# Tuning a minibinder against a ferredoxin domain

The target was a (2Fe-2S) ferredoxin domain-containing protein from Pseudobdellovibrionaceae: MLKNYNPKFTKGSLFICTKCGKDFSDPKPERAEKLKSDLRSDLKEIDAHKKIRVMTSGCLGLCQKDEQTFAYYPNYGEMEMLSTSDDFKTAKSDILTYIKTKL

The starting design was a 93-residue minibinder: GKYAMKARFLEFFRSIPIEELSPEDAEVLRKMIEAAEVISVDGIDPNLDEEDLVDAIADKLLQYVQDQGLRSADAIARFMNFINAFEHDLDHN

The predicted pose of the binder on its target:
Amino acid sequence: MLKNYNPKFTKGSLFICTKCGKDFSDPKPERAEKLKSDLRSDLKEIDAHKKIRVMTSGCLGLCQKDEQTFAYYPNYGEMEMLSTSDDFKTAKSDILTYIKTKL
Amino acid sequence: GKYAMKARFLEFFRSIPIEELSPEDAEVLRKMIEAAEVISVDGIDPNLDEEDLVDAIADKLLQYVQDQGLRSADAIARFMNFINAFEHDLDHN
């Protein structure tokens, strides 16, 4: 018999693709880890770090030249796959803005 | 610590009755067991609290499983179901 458990992260999980940065025209092989670290820190500051889990992942199947791909898997509802800029500040800002719409 | 937490992941995944699972869940679980057996936690910060340690290990498990070809949205969702189940087990045992 399956049991239904309340998840620790109350909204969902967000995955930042590690392959995108490696394939940029100006390669940034650690881009996804830096985004993850900064975003987790930002979420902690606004007490949202237990609402959305930010993780890294391998290729998500969406390949866009010089774009940073990420996926959001809500606890309830359909997953979304998105892309943003290869610029670090822009990507971080776009992902954080997106996260805030899901809180 | 981090080595004990990795062992907790492995013990939990091995405890799941794989013969009762769908073929799709069983495939993901087999890869998660393999991941928990082979990944290295040496580079993980030993001072992380429990929640951050679980996340760090889950990140490594996911990277391994996707590197082995399980990259679809369906596979990722099944992976996260097992992680959520582990986290529940950790909190209640």

The site spanned the target's strands around F15, R53, M55 and Y73, a helix bearing K36 and R40, and several loops, including the N-terminal stretch. The binder met it mainly with helices 3 and 4. All structures here were modeled, so every binding effect is a prediction and none is a measurement.

Each design added swaps to the incumbent, the best design up to that point. Swaps always name binder positions.

## 1. D55I

D55, on helix 3, packed against the target's R40 and formed a salt bridge with its R53. Incorporating D55I was predicted to boost affinity greatly, and this design became the incumbent.

I55 packed against both arginines, plausibly because their hydrocarbon stems offer a useful nonpolar surface. The binder's E51 and D52 also gained salt bridges to target R40, and E51 reached target F9.

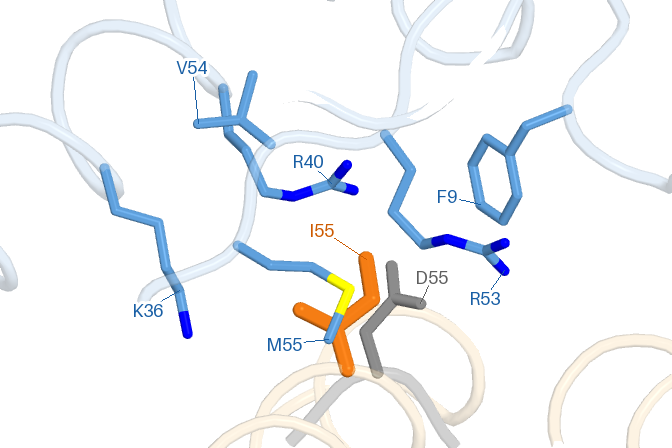
D55I beside the target's F9, R40 and R53, with the old side chain gray, the new one orange and target residues blue. Throughout, dashed lines are the polar contacts of just the one model drawn; a bond that most other predictions lack is treated as absent in the text.

## 2. E51W and D52Y

On helix 3, E51 touched the target's F9 and paired with its R40 and K50, while D52 paired with its R40 and K44. The predicted outcome of E51W with D52Y was a large loss of affinity, and both were dropped.

The model could not place this binder reliably. Stripping two acids from beside a basic patch was a likely cause, though the added bulk may also have mattered.

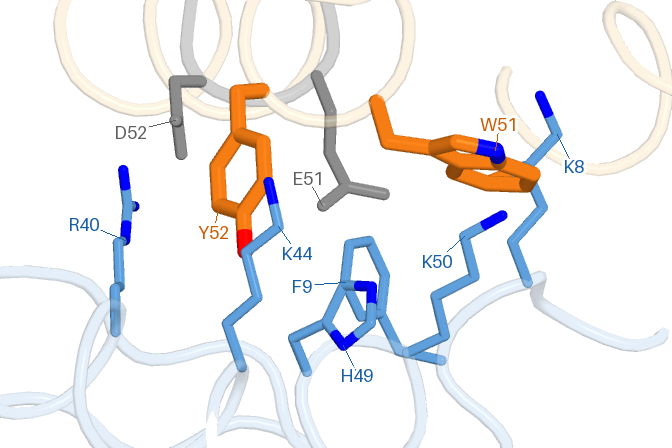
E51W and D52Y near the target's F9, R40, K44 and K50.

## 3. Q63H, N84Y and E87H

Q63, on helix 3, hydrogen-bonded to the target's T18 and G58 backbone. On helix 4, N84 hydrogen-bonded to target R53, while E87 formed a salt bridge with that arginine and touched target K8. Scoring placed Q63H, N84Y and E87H together far below the incumbent in predicted binding, so they were discarded.

No trustworthy complex emerged. Replacing two partners of R53 at once may have hurt, but no single swap could be blamed.

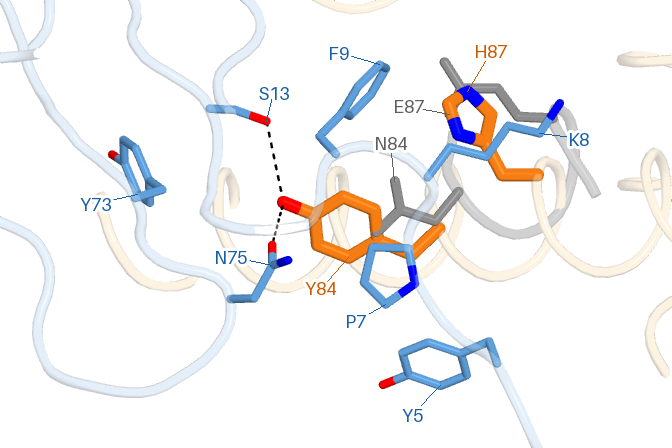
N84Y and E87H near the target's Y5, P7, K8 and F9.

## 4. E20D, L62M and Q63G

E20, in a loop, grazed the target's M1. On helix 3, L62 packed against target F15 and S57, and Q63 bonded to T18 and G58. Grafting E20D, L62M and Q63G onto the incumbent sharply loosened its predicted grip, and none was kept.

D20 and M62 retained the old contacts, but G63 made no lasting ones, and the binder's A73 lost target Y73. Glycine was the natural suspect, since it removes the side chain and tends to destabilize helices, but it was not tested alone.

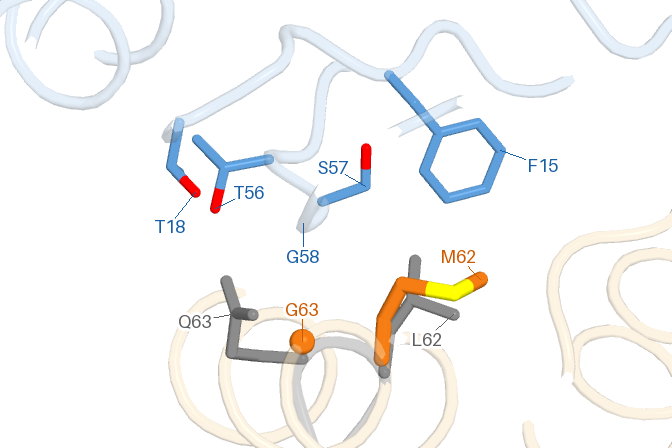
L62M and Q63G beside the target's F15, T18, S57 and G58.

## 5. E51W and F82I

E51 lay against the target's F9 and bridged its R40 and K50, while F82, on helix 4, touched target L2. Incorporating E51W and F82I was expected to reduce affinity severely, so the incumbent stood.

The binding position was uncertain. Both designs containing W51 had now fared badly, suggesting that the acid mattered, although each carried a second swap.

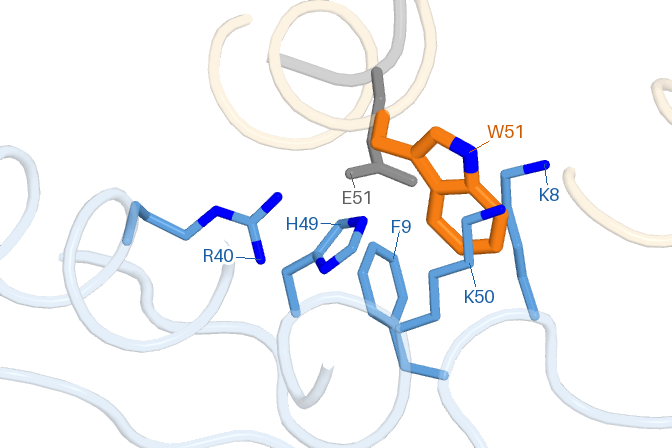
E51W near the target's F9, R40 and K50.

## 6. D59Q

D59, on helix 3, formed a salt bridge with the target's K36, packed against its M55 and T56, and hydrogen-bonded to T56. It also sat close to the like-charged target E33. For D59Q alone, the prediction was a large loss of affinity, and the swap was set aside.

The model found no dependable pose. In this background, losing the K36 bridge may have outweighed any relief from repulsion by E33.

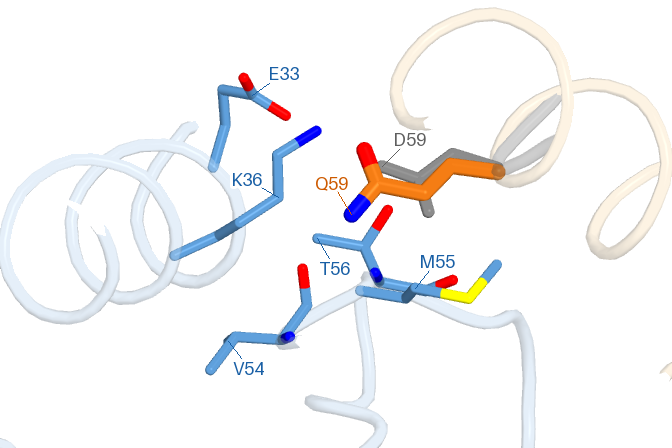
D59Q, laid onto the earlier design's pose, near the target's E33, K36 and T56.

## 7. R71V, N84R and D91G

R71, in a loop, brushed the target's C59. On helix 4, N84 bonded to target R53 and D91 paired with target K8. The combination of R71V, N84R and D91G scored far below the incumbent in modeled binding and was rejected.

Again there was no reliable complex to inspect. Putting an arginine beside R53 and removing the partner of K8 could both have worsened the charge match.

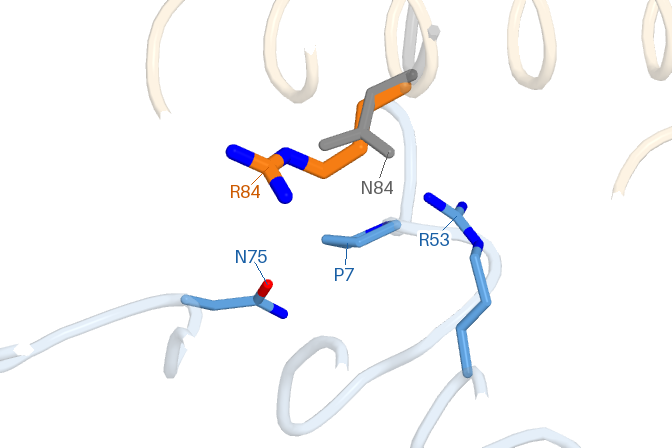
N84R beside the target's P7, R53 and N75.

## 8. Q63H

This design changed only Q63, the partner of the target's T18 and G58 backbone. Grafting Q63H onto the incumbent loosened its predicted grip, so it was not retained.

H63 packed against target T18 and S57 and hydrogen-bonded to T56. The binder's I16 gained target L2, but its Q66 lost a bond to the target's C59 backbone. Here the new contacts apparently did not repay the lost hydrogen bonds.

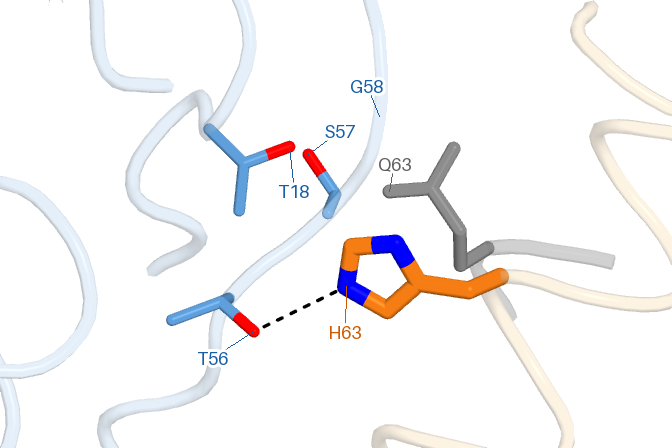
Q63H among the target's T18, T56, S57 and G58.

## 9. I55F and D89Y

I55 rested on the target's R40 and R53, while D89, on helix 4, had no consistent target contact. Incorporating I55F and D89Y was predicted to cut affinity sharply, and neither went forward.

The binder could not be positioned with confidence. A rigid ring may have been too bulky between the arginines, though D89Y could also have contributed.

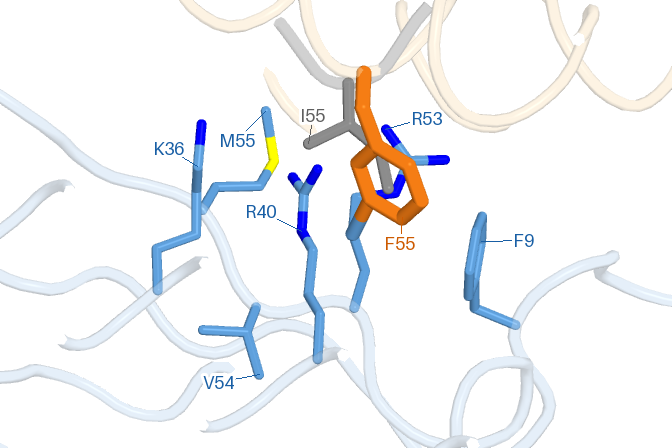
I55F beside the target's F9, R40 and R53.

## 10. D59Q, Q63H and A77K

D59 engaged the target's K36, M55 and T56, Q63 bonded to its T18 and G58, and A77, on helix 4, had no stable partner. The predicted outcome of D59Q, Q63H and A77K together was a gain of affinity, making this the new incumbent.

Q59 hydrogen-bonded to target E33 and T56, while H63 bonded to T56 and packed against T18, T56 and S57. K77 only grazed target Y73. The binder's L62 gained target M55 and its M80 gained R53, although E51 stopped packing against K50.

D59Q and Q63H had each lowered predicted binding alone. One helical turn apart, they may have worked as a pair around T56, but a role for A77K could not be excluded.

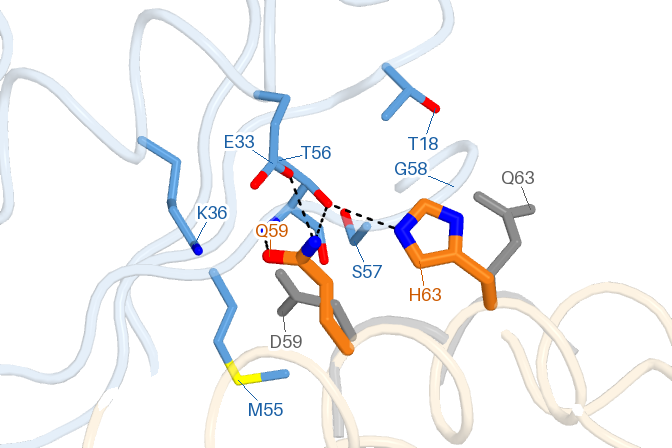
D59Q and Q63H around the target's T18, E33, T56 and S57.

## 11. E20D, H63Y and K77L

E20 and K77 lightly touched the target's M1 and Y73 respectively, while H63 sat against its T18, T56 and S57. Scoring put E20D, H63Y and K77L far below the incumbent in predicted affinity, and they were dropped.

D20 lost its contact, and L77 still grazed Y73. Y63 kept the packing and bonded to target E33 and T56, but not the T56 backbone. Despite some gains elsewhere, the binder's Q59 lost E33, E51 lost its R40 bridge and L62 lost M55. The longer tyrosine may have displaced its neighbors, though it was not isolated.

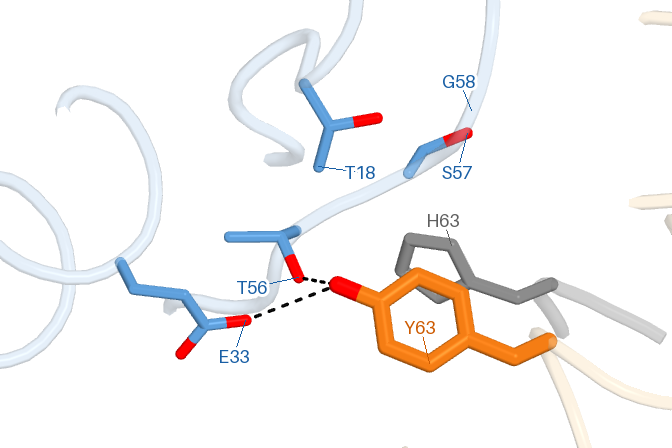
H63Y beside the target's T18, E33, T56 and S57.

## 12. I76Y

I76, on helix 4, packed against the target's F15 and Y73. Grafting on I76Y greatly weakened the modeled grip, leaving the incumbent in place.

No convincing pose remained. This aromatic patch probably had room for a compact hydrophobic side chain but not for a long ring with a hydroxyl.

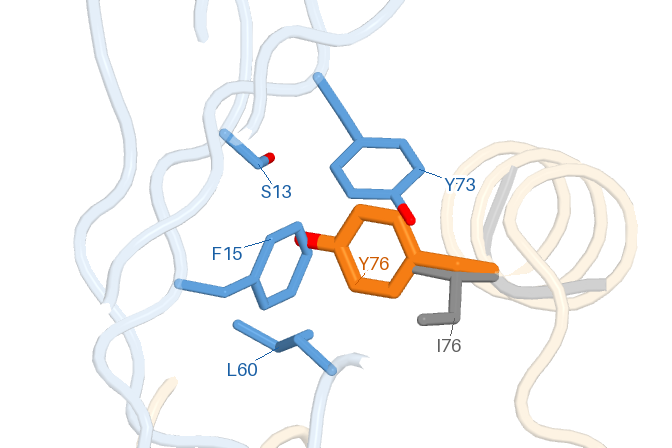
I76Y, laid onto the earlier design's pose, near the target's F15, L60 and Y73.

## 13. N84H

N84 hydrogen-bonded to the target's R53. Incorporating N84H was computed to reduce affinity greatly, so asparagine stayed.

H84 kept that bond and added packing against target P7. On helix 3, L62 lost target M55 and H63 lost T18, while Q59 gained M55 and H63 bonded to the S57 backbone. These modest shifts did not explain so large a drop.

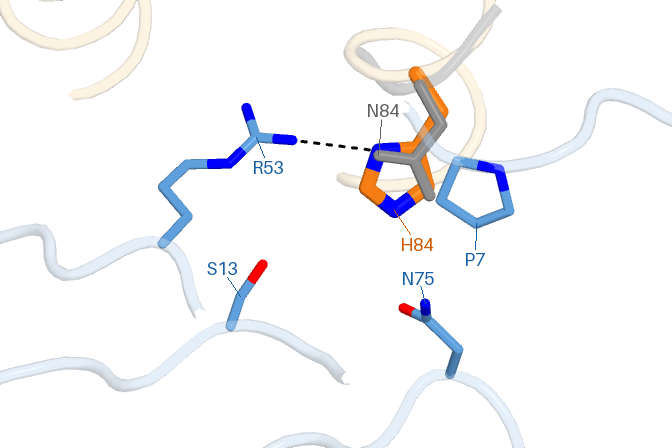
N84H beside the target's P7, R53 and N75.

## 14. P17L, E20P and I55M

Loop residues P17 and E20 brushed the target's M1, and I55 packed against its R40 and R53. The forecast for P17L, E20P and I55M was a large loss of affinity, and all were discarded.

Both loop positions lost touch with the target. The new methionine kept the arginines and reached target F9, but E51 lost its bridge to R40, D52 lost its bridge to K44, and L62 left the target's M55. Either the flexible methionine or the relocated proline could have unsettled the fit.

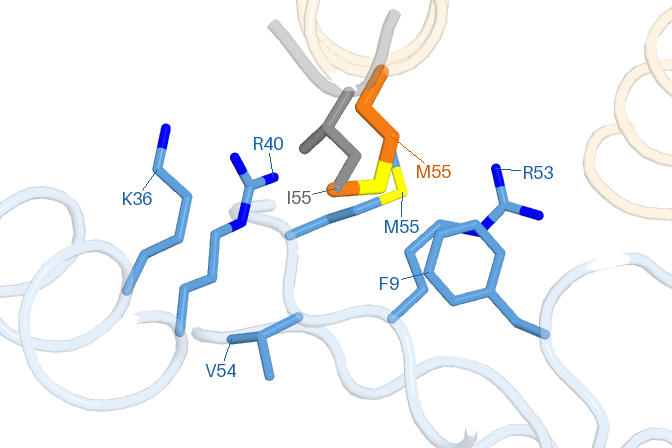
I55M beside the target's F9, R40 and R53.

## 15. Q59H

Q59 hydrogen-bonded to the target's E33 and to both the side chain and backbone of its T56. Scoring placed Q59H far below the incumbent in expected affinity, and glutamine was retained.

The model gave no secure placement. Histidine's rigid ring perhaps could not reproduce the bonds that glutamine made in this background.

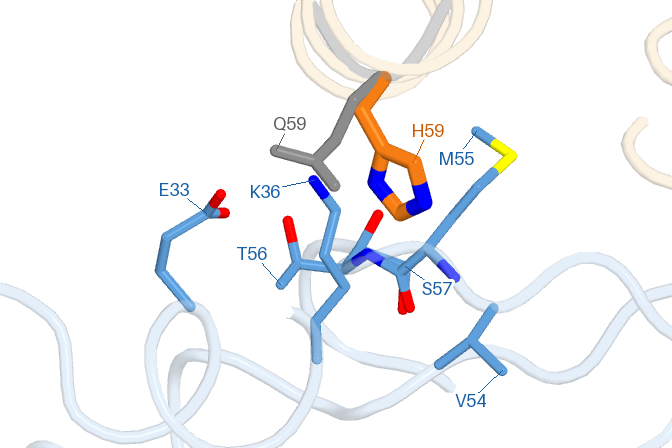
Q59H, laid onto the earlier design's pose, near the target's E33, K36 and T56.

## 16. A73P and A85Y

On helix 4, A73 packed against the target's Y73, and A85 made only glancing contact with its L2 and Y5. Grafting A73P and A85Y onto the incumbent improved its predicted grip, and both were kept.

P73 still packed against Y73, while Y85 lay against target M1 and Y5. Tyrosine may have covered surface that alanine could hardly reach, and proline may have steadied the start of the helix. Their contributions were not separated.

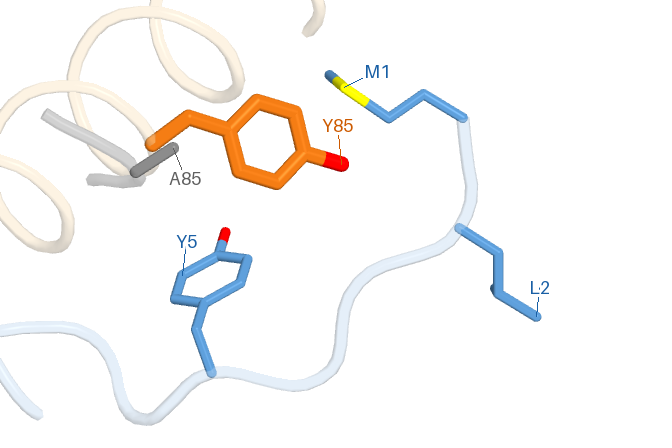
A85Y beside the target's M1, L2 and Y5.

## The best design

Design 16 was the best overall, carrying D55I, D59Q, Q63H, A73P, A77K and A85Y. Its modeled interface was confident, and its predicted binding was far better than the start's.

Its sequence was: GKYAMKARFLEFFRSIPIEELSPEDAEVLRKMIEAAEVISVDGIDPNLDEEDLVIAIAQKLLHYVQDQGLRSPDAIKRFMNFINYFEHDLDHN

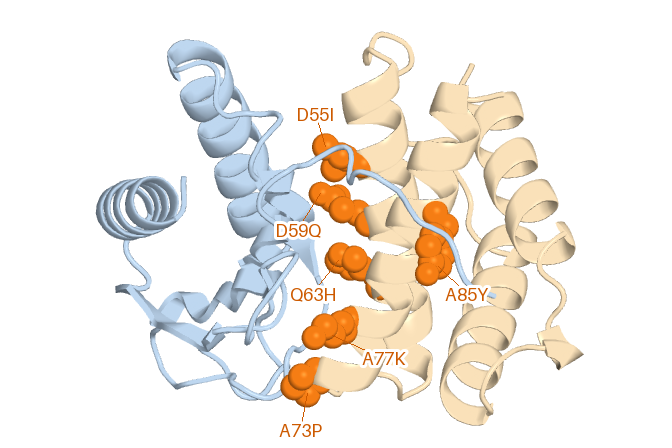
The final complex, with the target pale blue, the binder pale orange and side chains that differ from the start as orange spheres.

## What this target wants

The predictions favored a nonpolar center, with binder L62, I76 and M80 around target F15, and I55 against target R40 and R53. D55I was the only swap to raise predicted affinity on its own. Around that center, they favored keeping acids opposite the target's basic residues: E51 and D52 for R40, K44 and K50, E87 for R53, and D91 for K8.

Among polar contacts, the models preferred binder Q59 and H63 around target T56, but only when introduced together and alongside K77. Q66 bonded to the target's G58 and C59 backbone, and N84 to its R53. At the edges, P73 against target Y73 and Y85 against target M1 and Y5 were favored jointly.

The predictions argued against tyrosine at 76 and histidine at 59 or 84, each tested alone. Evidence from combined swaps also cautioned against aromatics at 51, 52 or 55 and glycine or tyrosine at 63.